Side-chain changes in a nanobody designed against a phospholipid N-methyltransferase

The target was phosphatidylethanolamine/phosphatidyl-N-methylethanolamine N-methyltransferase from Betaproteobacteria.

Target sequence: MPPPDSRHGAGGSRAAQDLVVDSKALQGAGARDSWRTLSGATDRDRARAARDALADTFFAHFLRAPALVGGIVPSSRVLARAMSRHATGYDAIVELGAGGGSITRWLAADHPRAALTVIERSPEMARRLARAWPRAHVHHGCVHERAECLESLPARTVAVSSLPFRSLPADLAHATIAVIERFLLGHRGRSLVQYSYGLREPFAFGSTALAWRRAERVWRNVPPAIVWIAEQAVEGR

Starting nanobody, numbered sequentially along the chain: EVQLVESGGGVVQPGGSLRLSCVASRISFRLNSAAWYRQTPGNQRDWLATIVILNITSYADSVKGRFTVSRDNAKNTVYLQMNSLRPEDTALYYCRDIRYGYWGQGTLVTVSS

Co-folded model of the target and the binder:
Amino acid sequence: MPPPDSRHGAGGSRAAQDLVVDSKALQGAGARDSWRTLSGATDRDRARAARDALADTFFAHFLRAPALVGGIVPSSRVLARAMSRHATGYDAIVELGAGGGSITRWLAADHPRAALTVIERSPEMARRLARAWPRAHVHHGCVHERAECLESLPARTVAVSSLPFRSLPADLAHATIAVIERFLLGHRGRSLVQYSYGLREPFAFGSTALAWRRAERVWRNVPPAIVWIAEQAVEGR
Amino acid sequence: EVQLVESGGGVVQPGGSLRLSCVASRISFRLNSAAWYRQTPGNQRDWLATIVILNITSYADSVKGRFTVSRDNAKNTVYLQMNSLRPEDTALYYCRDIRYGYWGQGTLVTVSS
């Protein structure tokens, strides 16, 4: 059980330390004020601070050890906002590979009524994402392991992906694509939003029933990026 | 301690069939994904097929329609059924666990005219 972080924190796991800190804050604030502290602005303030810390932590990890964060490159604000714009009008959003939450923050802010699910491979990043966006359903794991999760989502769900398909090992890329294909083919109202830096499609589907289209060019990103949307092909149109 | 053991390789005539098996120990295919690769001398390993949970499958174009990946979770085994074999299918065939990245030691398939 002892990960490298086994003794880190005063007397226990990070979850236990968080609970202890919250208990001490309640103790210091007095009993009659505790519900306001826990239920109101303090929760919002904690989430905001967690989001800021997550972004800093992810960027530092990316610079020192890209493999620790799955090789996911942090998205610029301009690209992240463009990605979020194309998730409009869905009952649910599932983010595939959130990293430091650079796109997650805009998905949550721009689509407050949509159910937000996040699938993140890094257990550390997944814990931080759940703390930063408490209303999100964060699943620790790889996308290819979460096919049931994707199938259980509402019919009108958009997947938003920053996964670096060209850098993934072939088997992982194909396993992930296969799960995405099943998700998209399960209902006609589903789509995938993915970016690329080149002019080519982010990846090829094995099914001819699925098609890519360019949704937006993001010239103010470095390097410039293209936002792509995949969905079931419209025959005859 | 984790082991992936491939078996079922051998010598077969063109047009023939073989079924490869990959048995895992100390890890489970039930909640994991597996892939088949092959390697010819002097070349990198080529991805052939993937099977994930819910028996979702994907195939390289070179083998689509001829090869079928499947699994038996009770035996913790993944299979590769190879039909309509061609001389260019001659290779060392490997099983790979996708979650943890373990490789088997390989099983040789020779398709000789």

All structures and binding changes described here were computed, not measured.

The S33N change in CDR1 caused a large fall in predicted affinity relative to the parent, the starting nanobody. The binder's Ser33 had rested against target His144 and hydrogen-bonded to it. Asparagine can also form hydrogen bonds, but it is bulkier, and the variant could not be placed reliably on the target. The site may have had little room to spare.

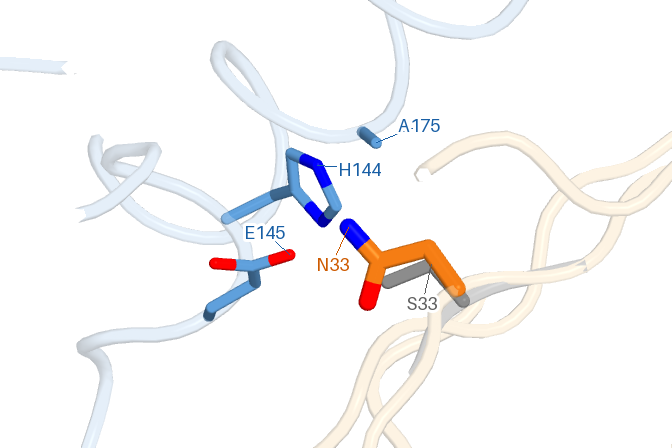
S33N laid onto the parent's pose near target His144, Glu145 and Ala175, with the old side chain gray, the new one orange and target residues blue. Dashes in these pictures mark polar contacts in a single prediction; a bond that most other predictions lack is treated as absent in the text.

With R99K in CDR3, predicted affinity was essentially unchanged. Like the arginine it replaced, Lys99 lay against target Glu145 and formed a salt bridge with it. Either long, positively charged side chain seemed able to serve this acidic partner. The parent was retained.

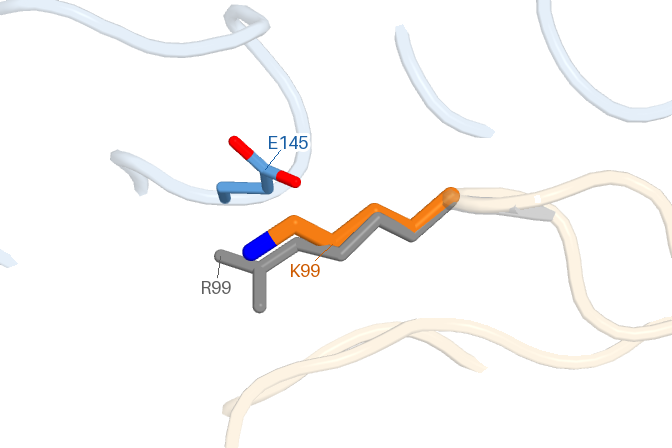
R99K beside target Glu145.

The CDR1 variant A35H underperformed badly in silico. The binder's Ala35 had sat against target Asp171, and with histidine in its place no dependable binding arrangement emerged. An imidazole ring probably could not fit where a methyl group had been, and may have crowded an aspartate that binder Tyr37 and Arg96 also engaged.

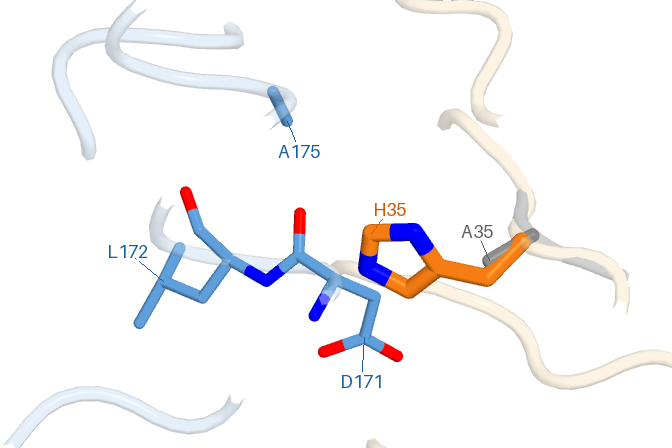
A35H laid onto the parent's pose near target Asp171, Leu172 and Ala175.

Predicted affinity fell sharply with S33H. The small hydroxyl that had bonded to target His144 gave way to a ring, and the modelled complex became uncertain. As with asparagine, the ability to hydrogen-bond did not appear to compensate for added size.

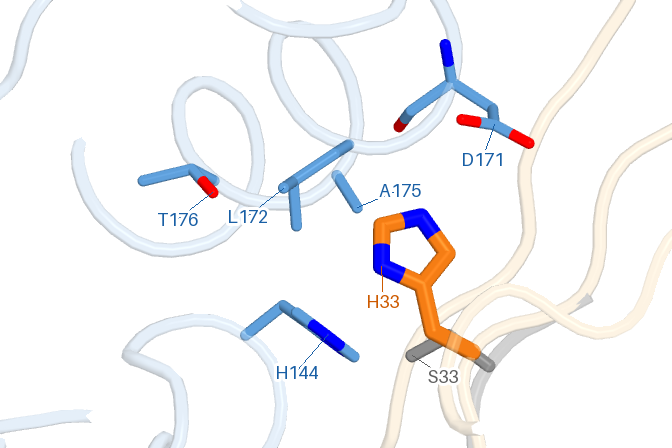
S33H laid onto the parent's pose near target His144, Asp171, Leu172, Ala175 and Thr176.

S33P also fell far short of the parent in silico and yielded no trustworthy pose. Proline is compact, but it has no hydroxyl to offer target His144 and it restricts the backbone. Either property could have been responsible.

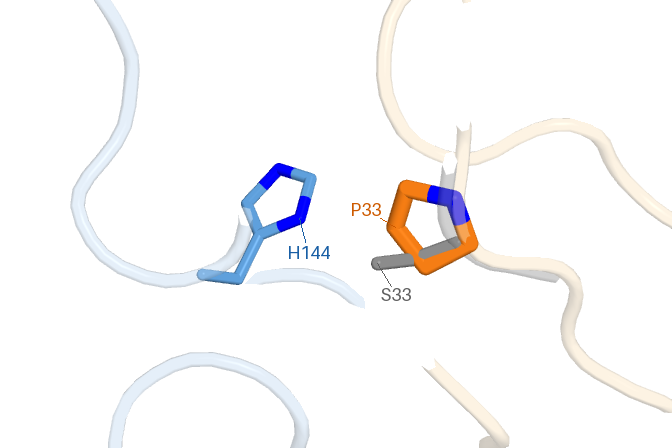
S33P laid onto the parent's pose beside target His144.

In CDR2, L54M left predicted affinity about where it was. Leu54 had lain against target Ala147, Glu148 and Arg182. The flexible methionine kept the contacts with Ala147 and Glu148 and reached Glu151 in place of Arg182, apparently an even exchange. The change was not kept.

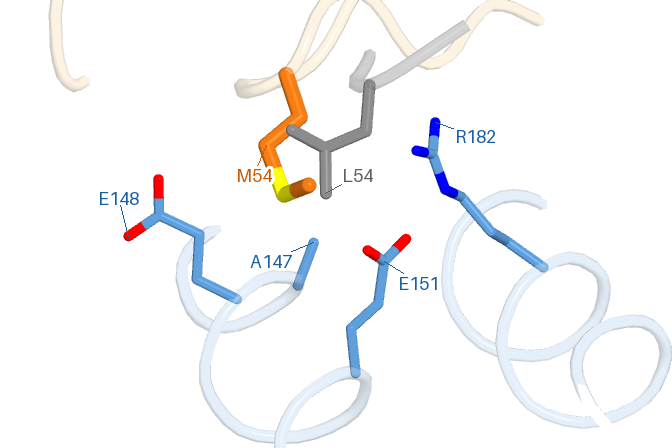
L54M among target Ala147, Glu148, Glu151 and Arg182.

The neighboring change, I53P, raised predicted affinity. Ile53 had contacted target Glu145 and Ala147, whereas Pro53 met only Glu145, so added contact did not explain the gain. Proline may have held CDR2 in a shape suited to the target. This variant became the parent.

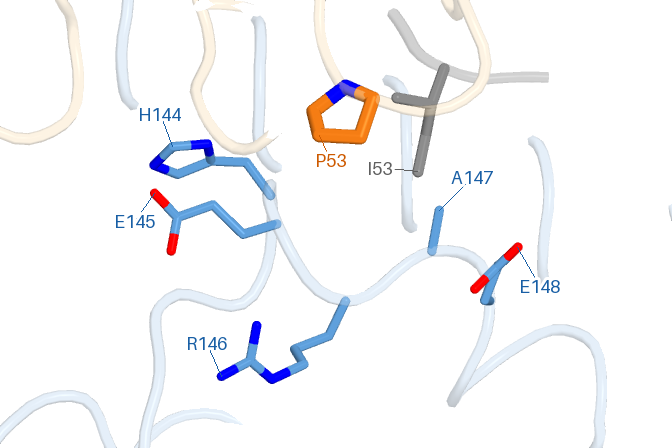
I53P near target His144, Glu145, Arg146, Ala147 and Glu148.

Adding L54P gave a variant that performed on a par with the new parent in silico. Pro54 only grazed target Ala147 and Arg182, and the binder shifted, losing the packing of Ser33 on His144 and of Pro53 on Glu145. That so much could change without a net cost suggested that leucine's contacts were dispensable. Leu54 nevertheless stayed.

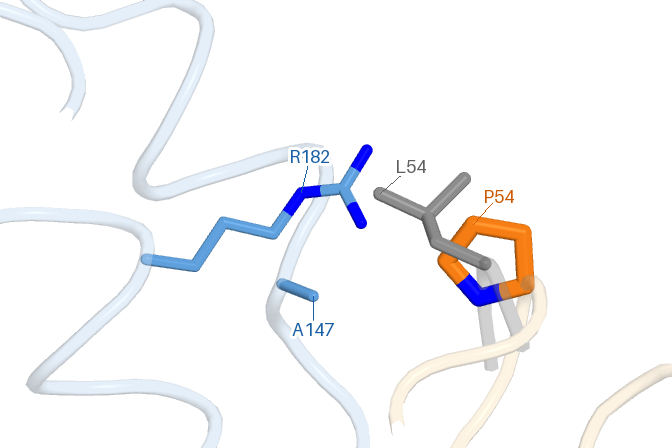
L54P near target Ala147 and Arg182, with the parent laid onto the variant's pose.

S58G, in CDR2, lowered predicted affinity steeply. Ser58 had only brushed target His174 and Ala178. Gly58 made no lasting contact, and the binder's framework residue Trp47 drew away from target Ala170. These losses seemed small for so large an effect, and glycine may also have loosened the local backbone.

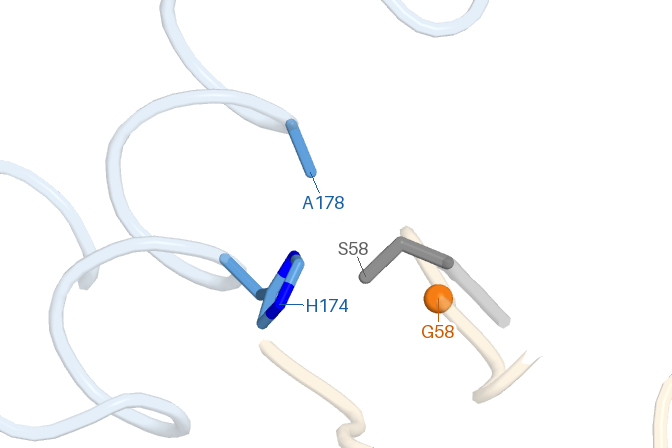
S58G near target His174 and Ala178.

The L54I variant underperformed the parent in silico. Isoleucine touched the same target residues as leucine, namely Ala147, Glu148 and Arg182, so the contacts offered no explanation. Since methionine and proline had been tolerated, isoleucine's bulky branch next to the backbone may have suited this loop poorly.

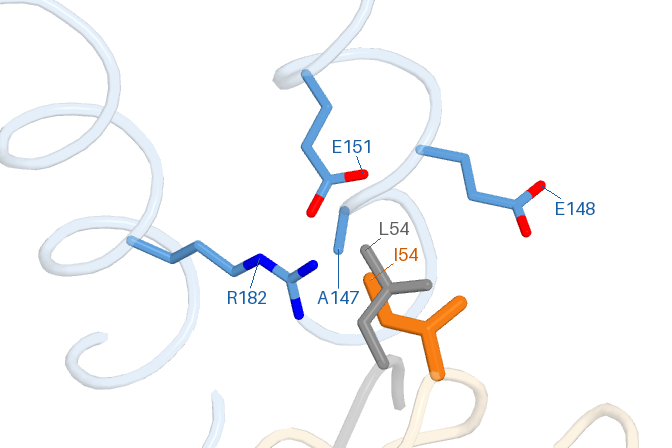
L54I among target Ala147, Glu148, Glu151 and Arg182.

Predicted affinity rose with S28G in CDR1. Neither serine nor glycine at this position touched the target consistently. Elsewhere, binder Thr50 moved its contact from target Ala175 to Asp171, and Ser33 ceased to pack against His144 while keeping its hydrogen bond. The benefit was presumably indirect, perhaps because glycine allowed CDR1 to settle differently. I53P/S28G became the parent.

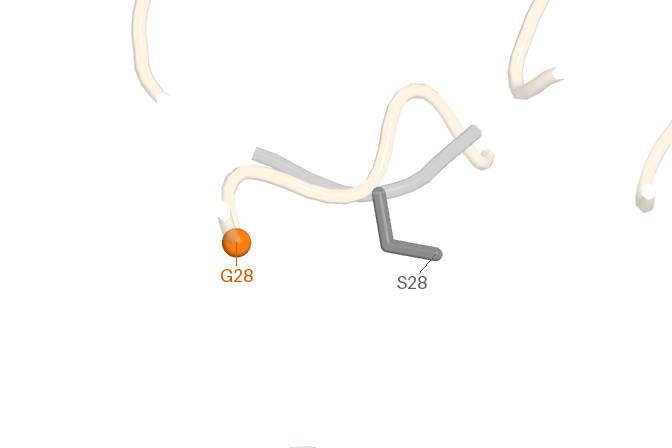
S28G, with the parent laid onto the variant's pose and no target residue close enough to show.

I56F, in CDR2, underperformed this parent by a wide margin in silico. Ile56 had rested on target Ala178, Val179 and Arg182, along one face of a helix. Phenylalanine kept these partners and added Ala147, but binder Leu54 lost Arg182, Thr50 returned from Asp171 to Ala175, and Ser33 again packed against His144. The rigid ring was probably too large for the patch, even though it touched more of it.

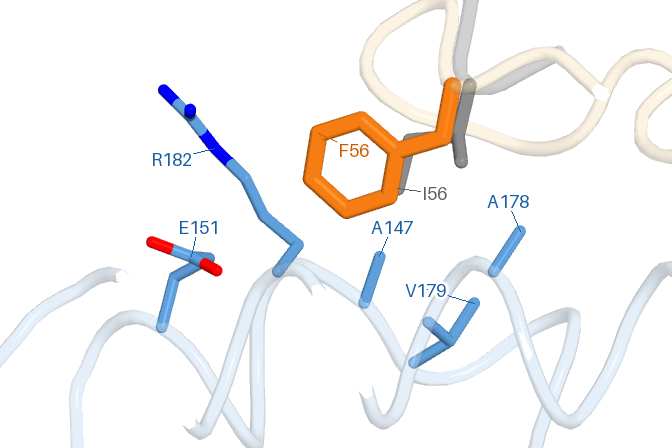
I56F among target Ala147, Glu151, Ala178, Val179 and Arg182.

With I98L in CDR3, predicted affinity fell. Leucine met the same target residues as isoleucine, His144, Asp171 and Leu172, but the binder sat differently. Its Tyr37 lost a hydrogen bond to the Asp171 backbone, Trp47 left Ala170, and Thr50 traded Asp171 for Ala175. Moving a single branch thus appeared sufficient to disturb the framework's hold on the target.

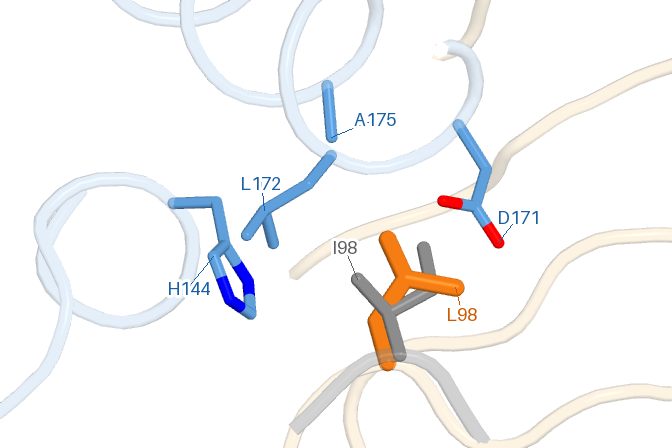
I98L near target His144, Asp171, Leu172 and Ala175, with the parent laid onto the variant's pose.

R99Y also lowered predicted affinity. In the parent, Arg99 formed a salt bridge with target Glu145 and a backbone hydrogen bond to Arg121. Tyrosine preserved the backbone bond and leaned on Cys142, but the salt bridge was gone, as was the contact between binder Val52 and target Ala175. Taken with the tolerance for lysine, this suggested that positive charge was the useful feature.

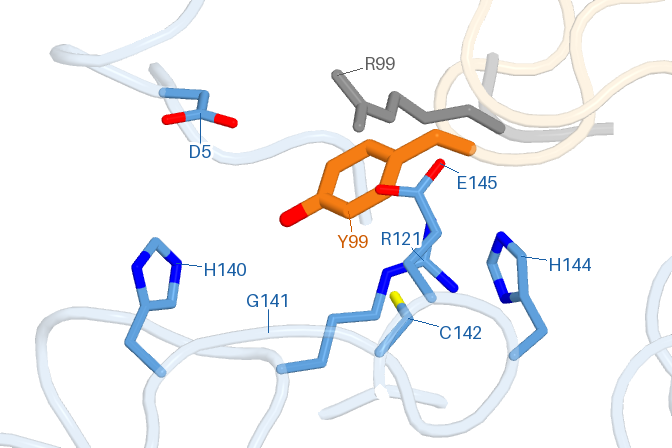
R99Y near target Arg121, Cys142, His144 and Glu145.

The I56L variant roughly matched the parent in silico and was not adopted. Leucine covered the same stretch of target helix, Ala178, Val179 and Arg182. Unlike phenylalanine, it added no bulk, which probably explained the tolerance. Binder Thr50 again switched from Asp171 to Ala175, so that movement alone was unlikely to account for the losses in other variants.

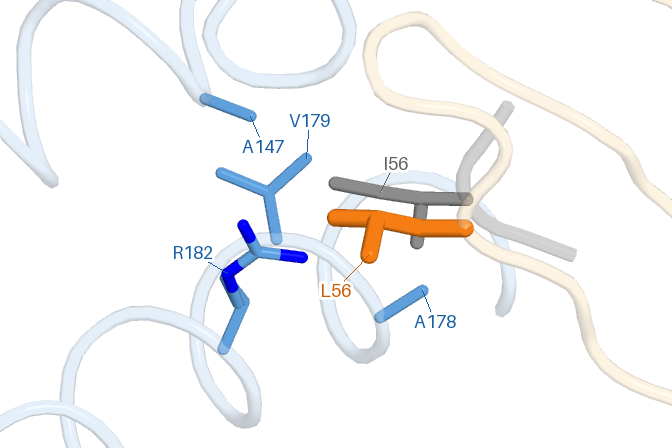
I56L near target Ala147, Ala178, Val179 and Arg182.

A large drop in predicted affinity followed I98F. The ring stayed against target His144 and Asp171 but contacted Ala175 instead of Leu172, and the binder moved. Its Ser33 lost the hydrogen bond to His144, Ala35 came away from Asp171, and Tyr37 lost its bond to the Asp171 backbone. New contacts of binder Leu54 with Glu151 and Ser58 with His174 did not compensate. As with leucine, a different shape at position 98 seemed to unseat the surrounding interactions.

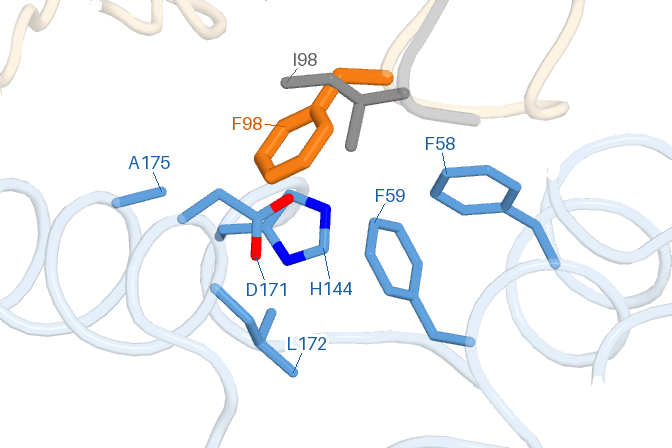
I98F near target His144, Asp171, Leu172 and Ala175, with the parent laid onto the variant's pose.

S33D greatly underperformed the parent in silico. In this parent, Ser33 hydrogen-bonded to both His144 and Glu145 of the target. Aspartate bonded to His144 and pressed against it, but brought a negative charge close to Glu145, while binder Val52 lost contact with Ala175. Repulsion probably contributed, although the poor results with asparagine, histidine and proline pointed to a broader need for serine's small hydroxyl.

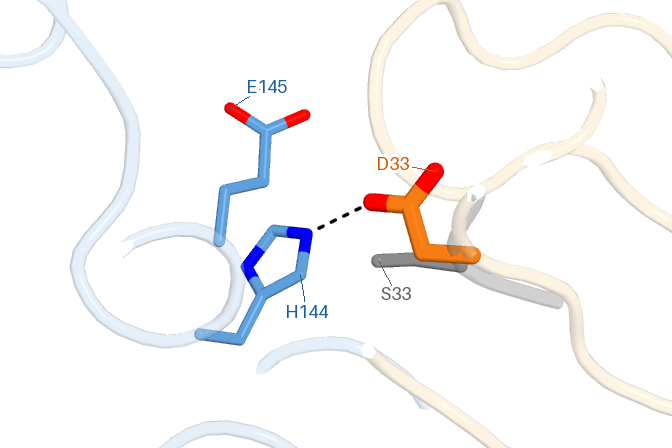
S33D beside target His144 and Glu145.

The best design was I53P/S28G, which far outperformed the starting nanobody in silico and had a confidently predicted interface.

Its sequence: EVQLVESGGGVVQPGGSLRLSCVASRIGFRLNSAAWYRQTPGNQRDWLATIVPLNITSYADSVKGRFTVSRDNAKNTVYLQMNSLRPEDTALYYCRDIRYGYWGQGTLVTVSS

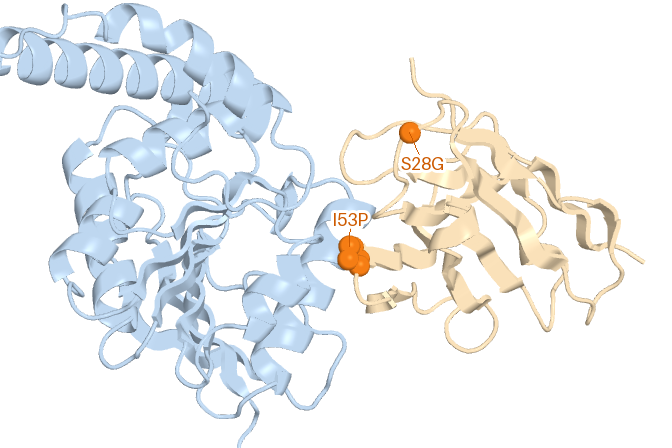
The final complex, with the target pale blue, the binder pale orange and the changed side chains shown as orange spheres.

Overall, the predictions favored a binder fitted closely around target Asp171 and the His144–Glu145 loop. Asp171 received hydrogen bonds from binder Tyr37 and a salt bridge from Arg96, with Ala35, Trp47, Thr50 and Ile98 surrounding it and Val52 lying nearby on His144 and Ala175. Of these, only Ala35 and Ile98 were varied, and the small alanine and the particular shape of isoleucine were preferred. The target loop called for serine at binder position 33 and a positive side chain, arginine or lysine, at 99. The helix face bearing Ala178, Val179 and Arg182 suited a medium-sized aliphatic residue at 56, while position 54 accepted leucine, methionine or proline.

The predictions disfavored rings at positions 33, 35, 56 and 98, negative charge near Glu145, loss of the charge at 99, isoleucine at 54 and glycine at 58. The gains came from proline at 53 and glycine at 28, neither of which added a direct contact. Once the polar partners were matched, this target appeared to reward adjustments to loop shape more than larger side chains.